# Tuning a nanobody against a DUF971 protein

The target is a DUF971 domain-containing protein from Burkholderiales, possibly one domain of it: MIEELLIDQQREVLTLRLEDGRRIDLPDAMLRASCKCAFCESGRRKGEPPLVAEGTHIVGWESMGAAIHLKFSDGHARGIYPYPYLLTLAEAQATELPTAP

The starting binder is a nanobody (VHH): EVQLVESGGGLVQAGESLRLSCAASGSIASANEVGWYRQPPGKQREGVAAILTYGILLYAESVKGRFAISKANAKNTVYLQMNSLRPEDTAVYYCKVTIGTTAYWGQGTQVTVSS

This is the structural model for those sequences.
């Protein structure tokens, strides 16, 4: 489903290009807020979801099998995002039509 | 253990092209990631392009449309075609291959783009 990922530090988005031609921008701040690492999930169970400053952006990445590890400018480097989870986030955002190939 | 050897770097003028090669000492067919990173002078190493699991391509936006990553599994080689080079592309370029949980890195090859 995902064909391409673009890390756009200037716009502070991760752009997904899907096999059907759609291009969806995921704001880096939204990705940070959506982190499902054990630390962030524990906070949510306590009613303390991650607080994400404006301007939070991706500063690094690594492949982690069927997931991508994202490192953020706030120092949070625990976020591992399986590709099905990125697709879930993209579908929740999907009101934009992608640029044609 | 897999060893990676980069080649193809050099000095070129802006607008020219280079092709980097990364020869692996073992199979890369099962790699989770094959990719290229670069370290510009005085800056931290940054990701440039990768082929991830399921054949997903990843690019830094700054190189999209100018650089193309590819691999030849039969030759255990990863390539980076770099077109329309700019002085900002000046860096040491590193090949990375991840197999399982282990990442292997090459020694790096210098690319210098003069105006």
């Amino acid at each position: 489903m995902i064909e391409e990922l673009l890390i756009d530090q200037q716009r502070e988005v991760l752009t997904l290009r899907l096999e059907d031609g759609r291009r969806i921008d995921l704001p880096d701040a939204m990705l940070r807020a959506s982190c499902k690492c054990a630390f962030c999930e524990s906070g949510r169970r306590k009613g303390e979801p991650p607080l994400v400053a404006e301007g939070t952006h991706i500063v690094g990445w690594e492949s982690m099998g069927a997931a991508i590890h994202l490192k953020f400018s706030d120092g949070h480097a625990r976020g591992i995002y399986p590709y099905p989870y990125l697709l879930t986030l993209a579908e929740a955002q999907a009101t934009e039509l992608p640029t044609a190939p | 253990e897999v060893q990676l050897v980069e080649s193809g770097g050099g000095l070129v003028q802006a607008g020219e092209s280079l092709r980097l090669s990364c020869a692996a000492s073992g199979s890369i067919a099962s790699a989770n990631e094959v990719g290229w990173y670069r370290q510009p002078p005085g800056k931290q190493r940054e990701g440039v392009a990768a082929i991830l699991t399921y054949g997903i391509l990843l690019y830094a936006e700054s190189v999209k449309g100018r650089f193309a990553i590819s691999k030849a599994n039969a030759k255990n080689t990863v390539y980076l075609q770099m077109n329309s080079l700019r002085p900002e592309d000046t860096a040491v370029y590193y090949c990375k291959v991840t197999i399982g949980t282990t990442a292997y890195w090459g020694q790096g090859t210098q690319v210098t783009v003069s105006s």

Residues are numbered sequentially along each chain, without an antibody numbering scheme. Every structure and binding outcome here comes from computer prediction, not experiment.

The site takes in the target's strand from E3 to D8, a stretch from W61 to A66, and the helix residue Y83. The nanobody's CDR2 runs alongside that first strand, with binder L57, Y59 and framework residue E61 pairing backbone to backbone with target E3, L5 and I7. CDR1 meets target S63 and G65. Each mutant is made from, and compared with, the baseline, meaning the best design so far.

## CDR1 and CDR3 beside target E62

The swap E33Q, in the binder's CDR1, is expected to enhance affinity. Glutamine keeps the glutamate's contact with target S63, including the hydrogen bond to its backbone, and now also rests against target E62. Binder K96 gains a salt bridge to E62 and T98 a hydrogen bond, while L52 shifts from target Y83 to S63 and N32 loses touch with target G65. Removing a negative charge probably makes it easier to approach the acidic E62. This mutant becomes the baseline.

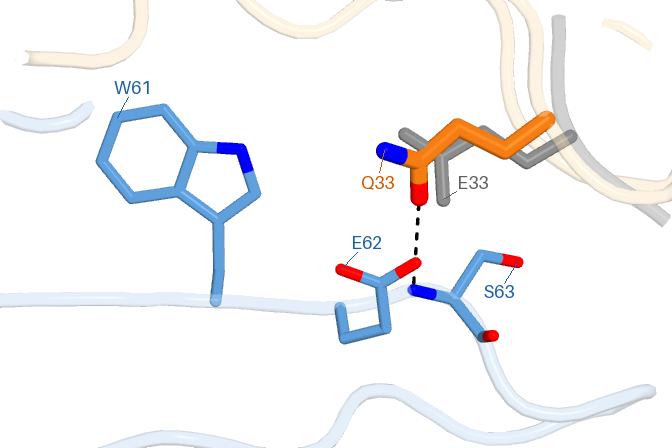
E33Q near target W61, E62 and S63, with the old side chain in gray, the new one in orange and target residues in blue. In every panel, a dashed line is a polar contact in that particular model; the text follows the consensus of the predictions, so the two can differ.

With T98V, in CDR3, the mutant ranks about the same. Valine has threonine's shape but no hydroxyl, so the hydrogen bond to target E62 gives way to simple contact. That bond seems to be worth little, and the baseline keeps T98.

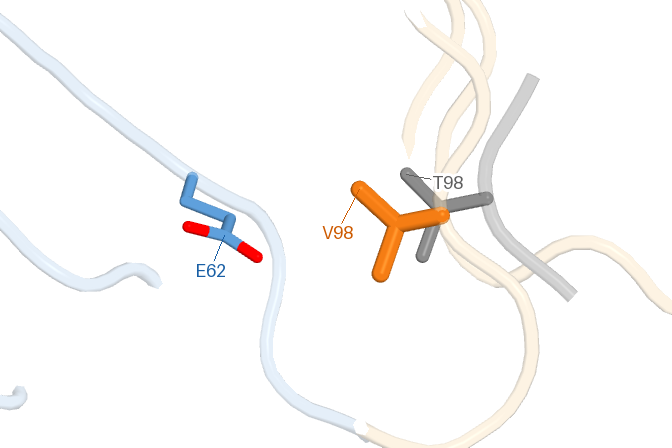
T98V beside target E62.

## CDR2 and the target's nonpolar face

Making Y54L and L58E together in CDR2 is expected to reduce affinity greatly. In the baseline, binder Y54 lies against target A66 and Y83, and L58 against target L5, I7 and W61. The mutant has no reliable predicted binding position and is dropped. A charge among those nonpolar residues is a plausible cause, but the two swaps cannot be separated here.

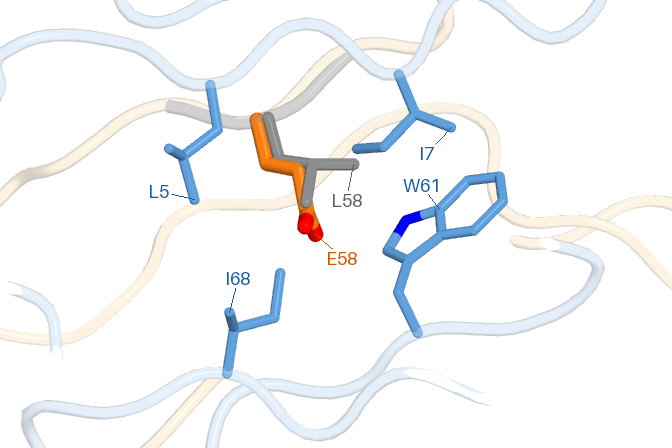
L58E with target L5, I7, W61 and I68.

Y54N leaves the ranking essentially unchanged. The small, polar asparagine gives up the tyrosine's contacts with target A66 and Y83 and finds no lasting replacement. The ring therefore looks dispensable, which points suspicion in the previous mutant toward L58E without proving it. Y54 stays.

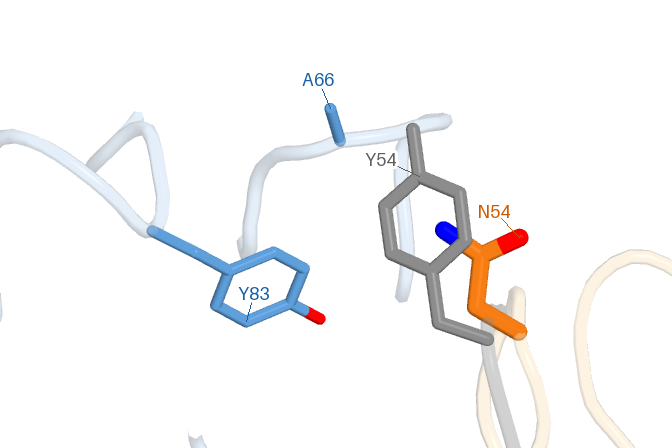
Y54N with target A66 and Y83.

The I56D mutant ranks far worse. Binder I56, also in CDR2, nestles against target I2, E4, L5 and Y83, whereas with aspartate the complex cannot be placed with confidence. The swap removes nonpolar surface and brings a negative charge close to target E3 and E4, and either could be costly. The baseline is kept.

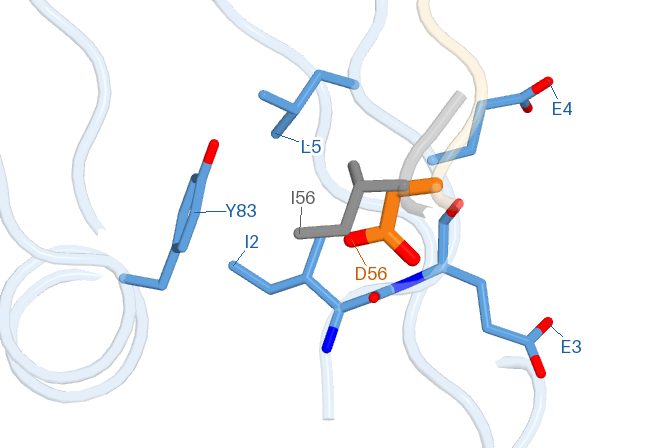
I56D laid onto the baseline's pose, with target I2, E3, E4, L5 and Y83.

L52Q, in the same loop, is expected to reduce affinity sharply. The leucine touches target S63; glutamine touches and hydrogen-bonds to both S63 and Y83, while binder Y54 loses its contact with Y83. The added bonds do not explain the result. Perhaps a longer, polar side chain fits poorly in a partly nonpolar space. L52 is retained.

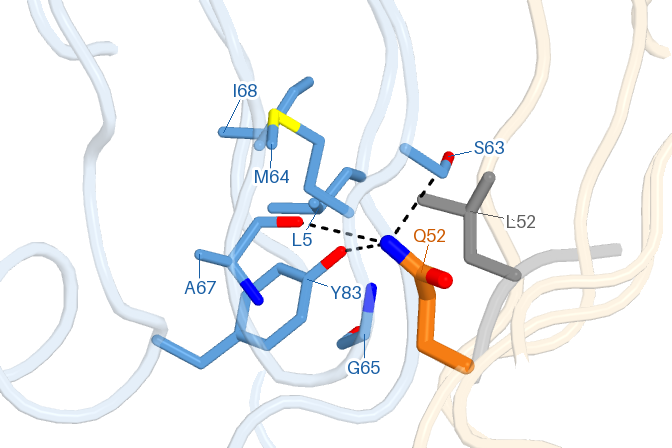
L52Q among target L5, S63, M64, G65, A67, I68 and Y83.

## Around target E62 and S63

For T98K, the mutant ranks better. Where threonine offered a hydrogen bond to target E62, the long, positively charged lysine forms a salt bridge and also reaches the backbone of target S63. Binder L52 loosens its contact with S63. Since threonine and valine ranked alike, the gain probably comes from lysine's charge and reach. K98 joins Q33 in the baseline.

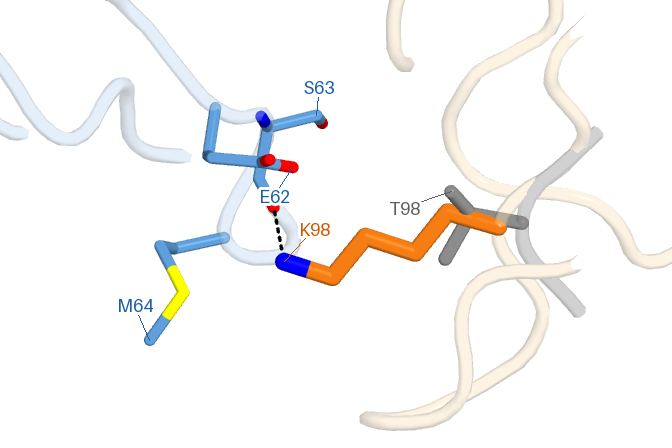
T98K with target E62, S63 and M64.

L52F is expected to reduce affinity. In this baseline the leucine only brushes target L5, S63, I68 and Y83, while phenylalanine presses against target W61, E62, S63 and I68. More contact again fails to help. As with glutamine, the replacement may not fit the space that leucine occupies comfortably, so L52 remains.

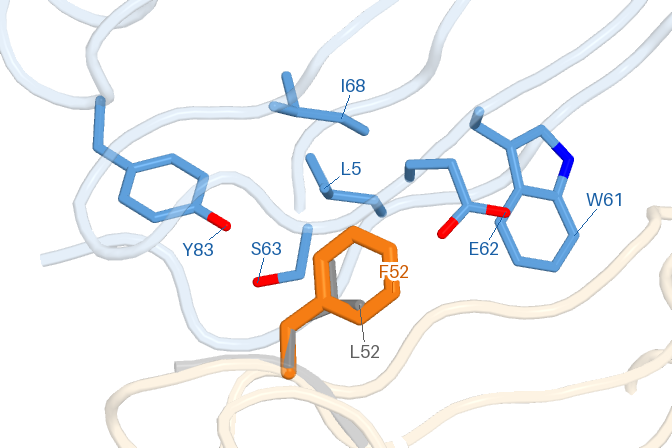
L52F among target L5, W61, E62, S63, I68 and Y83.

In CDR1, S30N makes no real difference to the ranking. Neither serine nor asparagine keeps up a contact with the target, so exchanging one small polar residue for another has little to act on. The swap is not carried forward.

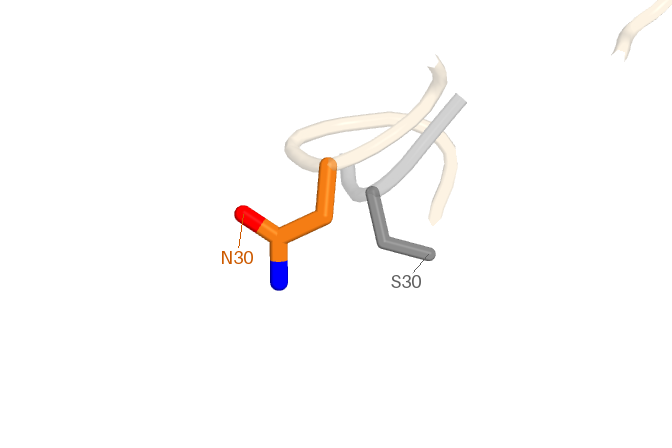
S30N, with no target residue close enough to be drawn.

The K98N mutant ranks worse. Asparagine, shorter and neutral, only grazes target E62 and S63, losing both the salt bridge and the hydrogen bond to the backbone. Farther off, target E4 gains contact with binder I56 and loses some with K64. The result supports the idea that this position benefits from a long, positive side chain, and K98 stays.

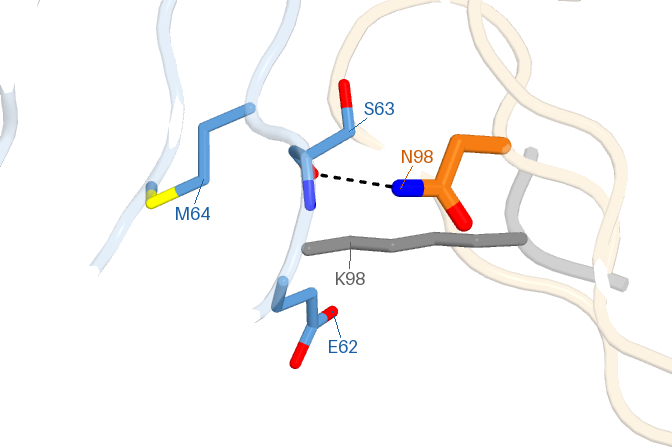
K98N with target E62, S63 and M64.

## The paired strands and their neighbors

L58G ranks about level with the baseline. Without a side chain, position 58 trades its packing against target L5, I7 and W61 for faint contact with L5 and W61, and binder I56 also slips off L5. Meanwhile binder Q33 gains contact with target E62, L52 with I68, and T53 a backbone hydrogen bond to S63. These adjustments may compensate, so leucine appears not to be essential, though the baseline keeps it.

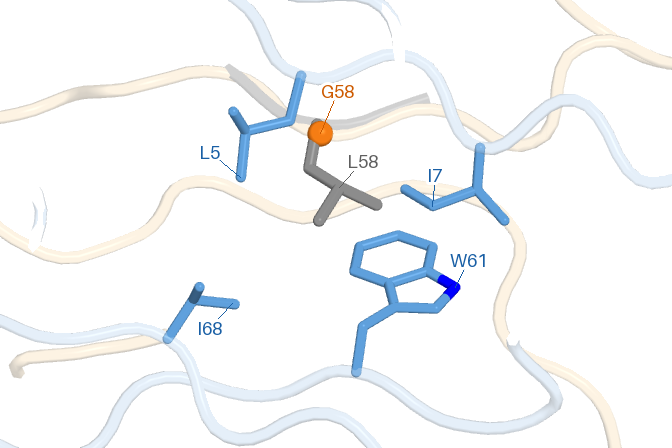
L58G with target L5, I7, W61 and I68.

The swap I56G is expected to reduce affinity by a wide margin. The isoleucine's packing against target I2, L5 and Y83 is removed, and no trustworthy complex emerges. Glycine adds no charge, so the earlier aspartate result need not be due to repulsion alone. Both swaps probably leave a nonpolar patch uncovered, and glycine may also loosen the loop. I56 is kept.

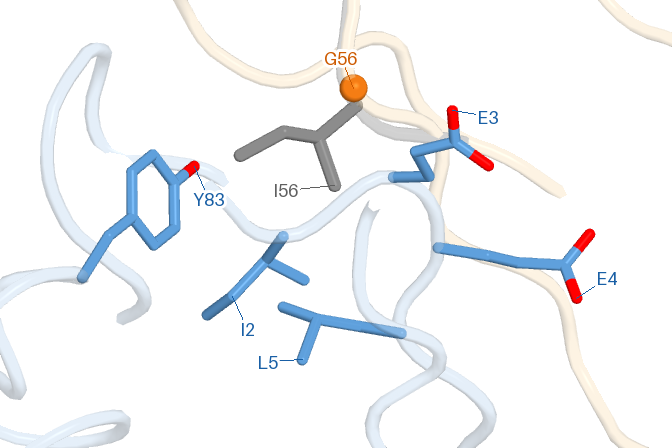
I56G with target I2, E3, E4, L5 and Y83.

The CDR2 double mutant A50Y with L52Y ranks far worse. Binder A50 lies just within reach of target W61, and L52 lightly meets target L5, S63, I68 and Y83. With tyrosines at both positions, the binding arrangement becomes uncertain. Crowding is a reasonable guess, in line with L52F, but neither swap can be blamed alone. Both are discarded.

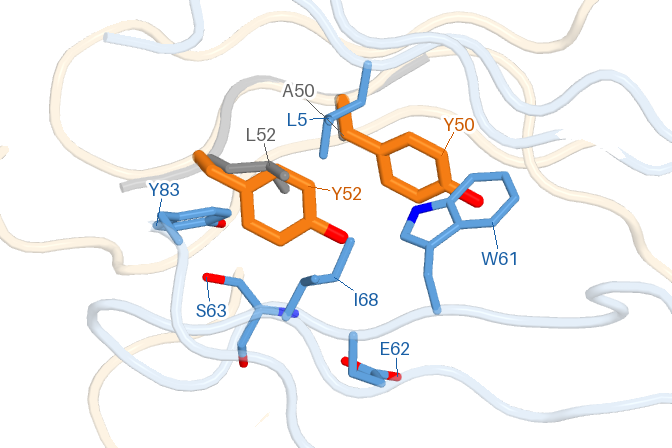
A50Y and L52Y laid onto the baseline's pose, with target L5, W61, E62, S63, I68 and Y83.

A large reduction in affinity is expected from L58Y. Tyrosine still touches target I7 and W61 but loses the leucine's contact with L5. Next door, binder Y59 loses its backbone hydrogen bonds to target L5 and I7, and Q33 loses its bond to S63. New contacts from binder N32 to target S63 and G65, and from L52 to W61, do not make up for this. Given that glycine is tolerated, the ring probably wedges the paired strands apart. L58 stays.

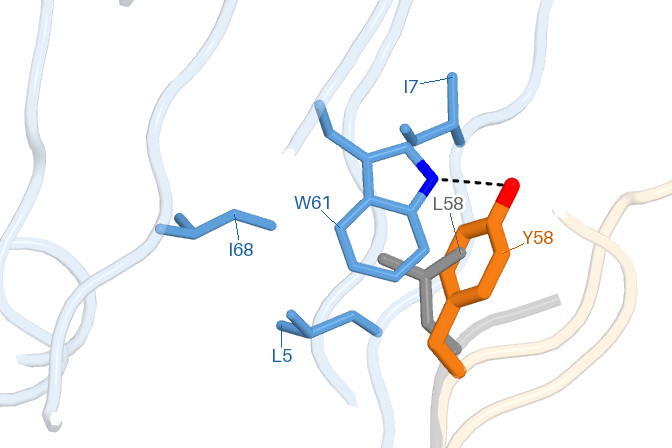
L58Y with target L5, I7, W61 and I68.

Combining L57G and Y59R gives a mutant that ranks worse. Both CDR2 positions keep their backbone pairing, and arginine forms a salt bridge with target E4, where tyrosine simply rested. However, binder I56 loses contact with target L5, E61 with L6, and K64 its packing against E4, while K64 comes near the like-charged target R23. Glycine's flexibility or arginine's extra charge could be responsible. Neither swap is adopted.

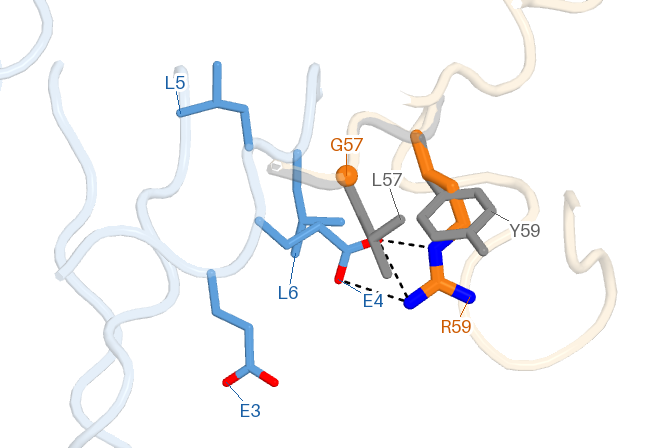
L57G and Y59R with target E3, E4, L5 and L6.

I56F is expected to reduce affinity substantially. Phenylalanine holds on to target I2 and Y83 but not L5, and binder E61 loses contact with target L6. These modest losses hardly account for so large a drop. Taken with aspartate and glycine, the result suggests that this spot needs isoleucine's compact, branched shape as well as its nonpolar character. The baseline stands.

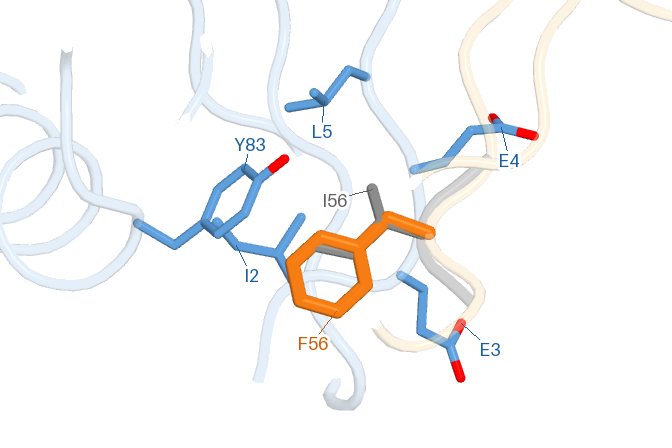
I56F with target I2, E3, E4, L5 and Y83.

With N32L in CDR1 and L57T in CDR2, the mutant ranks better. Leucine at 32 keeps the backbone hydrogen bond to target S63 and adds contact with G65. Threonine at 57 preserves the backbone pairing with target E3 and L5, and its branched side chain is of a kind that generally favors strands. Either the added contact or a steadier strand could explain the gain. Both swaps enter the baseline.

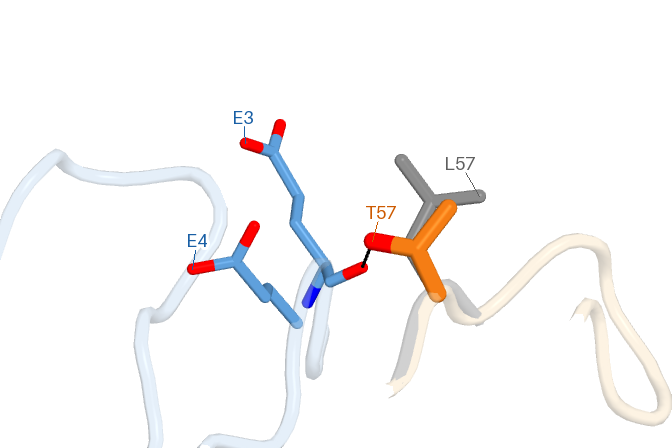
L57T beside target E3 and E4.

L58Y together with Y59L ranks far worse. In the baseline, binder L58 covers target L5, I7 and W61, while Y59 leans on E4 and pairs with the backbone of L5 and I7. The mutant yields no dependable model of the complex. L58Y was already very costly alone, so this says little about Y59L except that it offers no rescue. The pair is dropped.

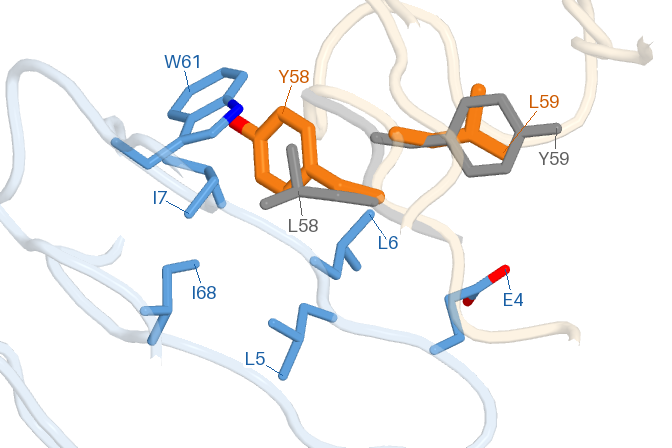
L58Y and Y59L laid onto the baseline's pose, with target E4, L5, L6, I7, W61 and I68.

## The final interface

The best design carries N32L, E33Q, L57T and T98K. It ranks far better than the start, and its interface is predicted with confidence.

Its sequence is: EVQLVESGGGLVQAGESLRLSCAASGSIASALQVGWYRQPPGKQREGVAAILTYGITLYAESVKGRFAISKANAKNTVYLQMNSLRPEDTAVYYCKVKIGTTAYWGQGTQVTVSS

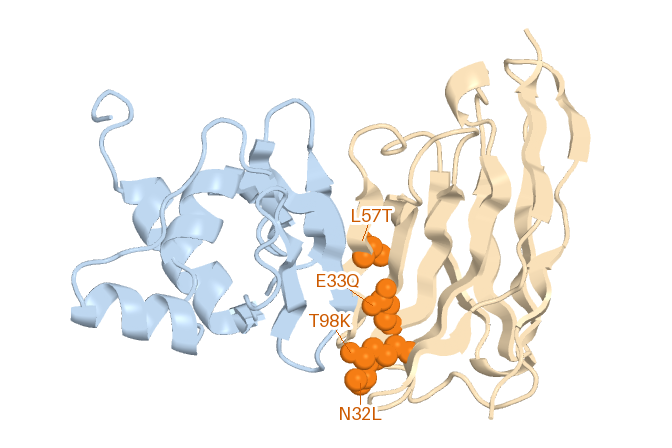
The whole final complex, with the target in pale blue, the binder in pale orange and the side chains that differ from the start as orange spheres.

## What this target wants from a binder

The predictions favor an intact strand pairing between binder positions 57, 59 and 61 and target E3, L5 and I7. Beside it, they favor isoleucine at binder 56, against target I2, L5 and Y83; charged, minimal and aromatic replacements all rank far worse. Binder 52 does best as leucine. Binder 58 accepts leucine or glycine, but tyrosine should be avoided, and probably a negative charge too.

Near target E62 and S63, the predictions favor neutral glutamine over glutamate at binder 33, and a long, positive lysine at 98. Leucine at 32 and threonine at 57 are favored as a pair, with their separate contributions unknown. Binder 30 and 54 tolerate asparagine without benefit. Extra bulk in CDR2 is best avoided, even when it brings new contacts: the modelled gains come from matching the charge of E62 and making modest changes around a preserved CDR2 fit.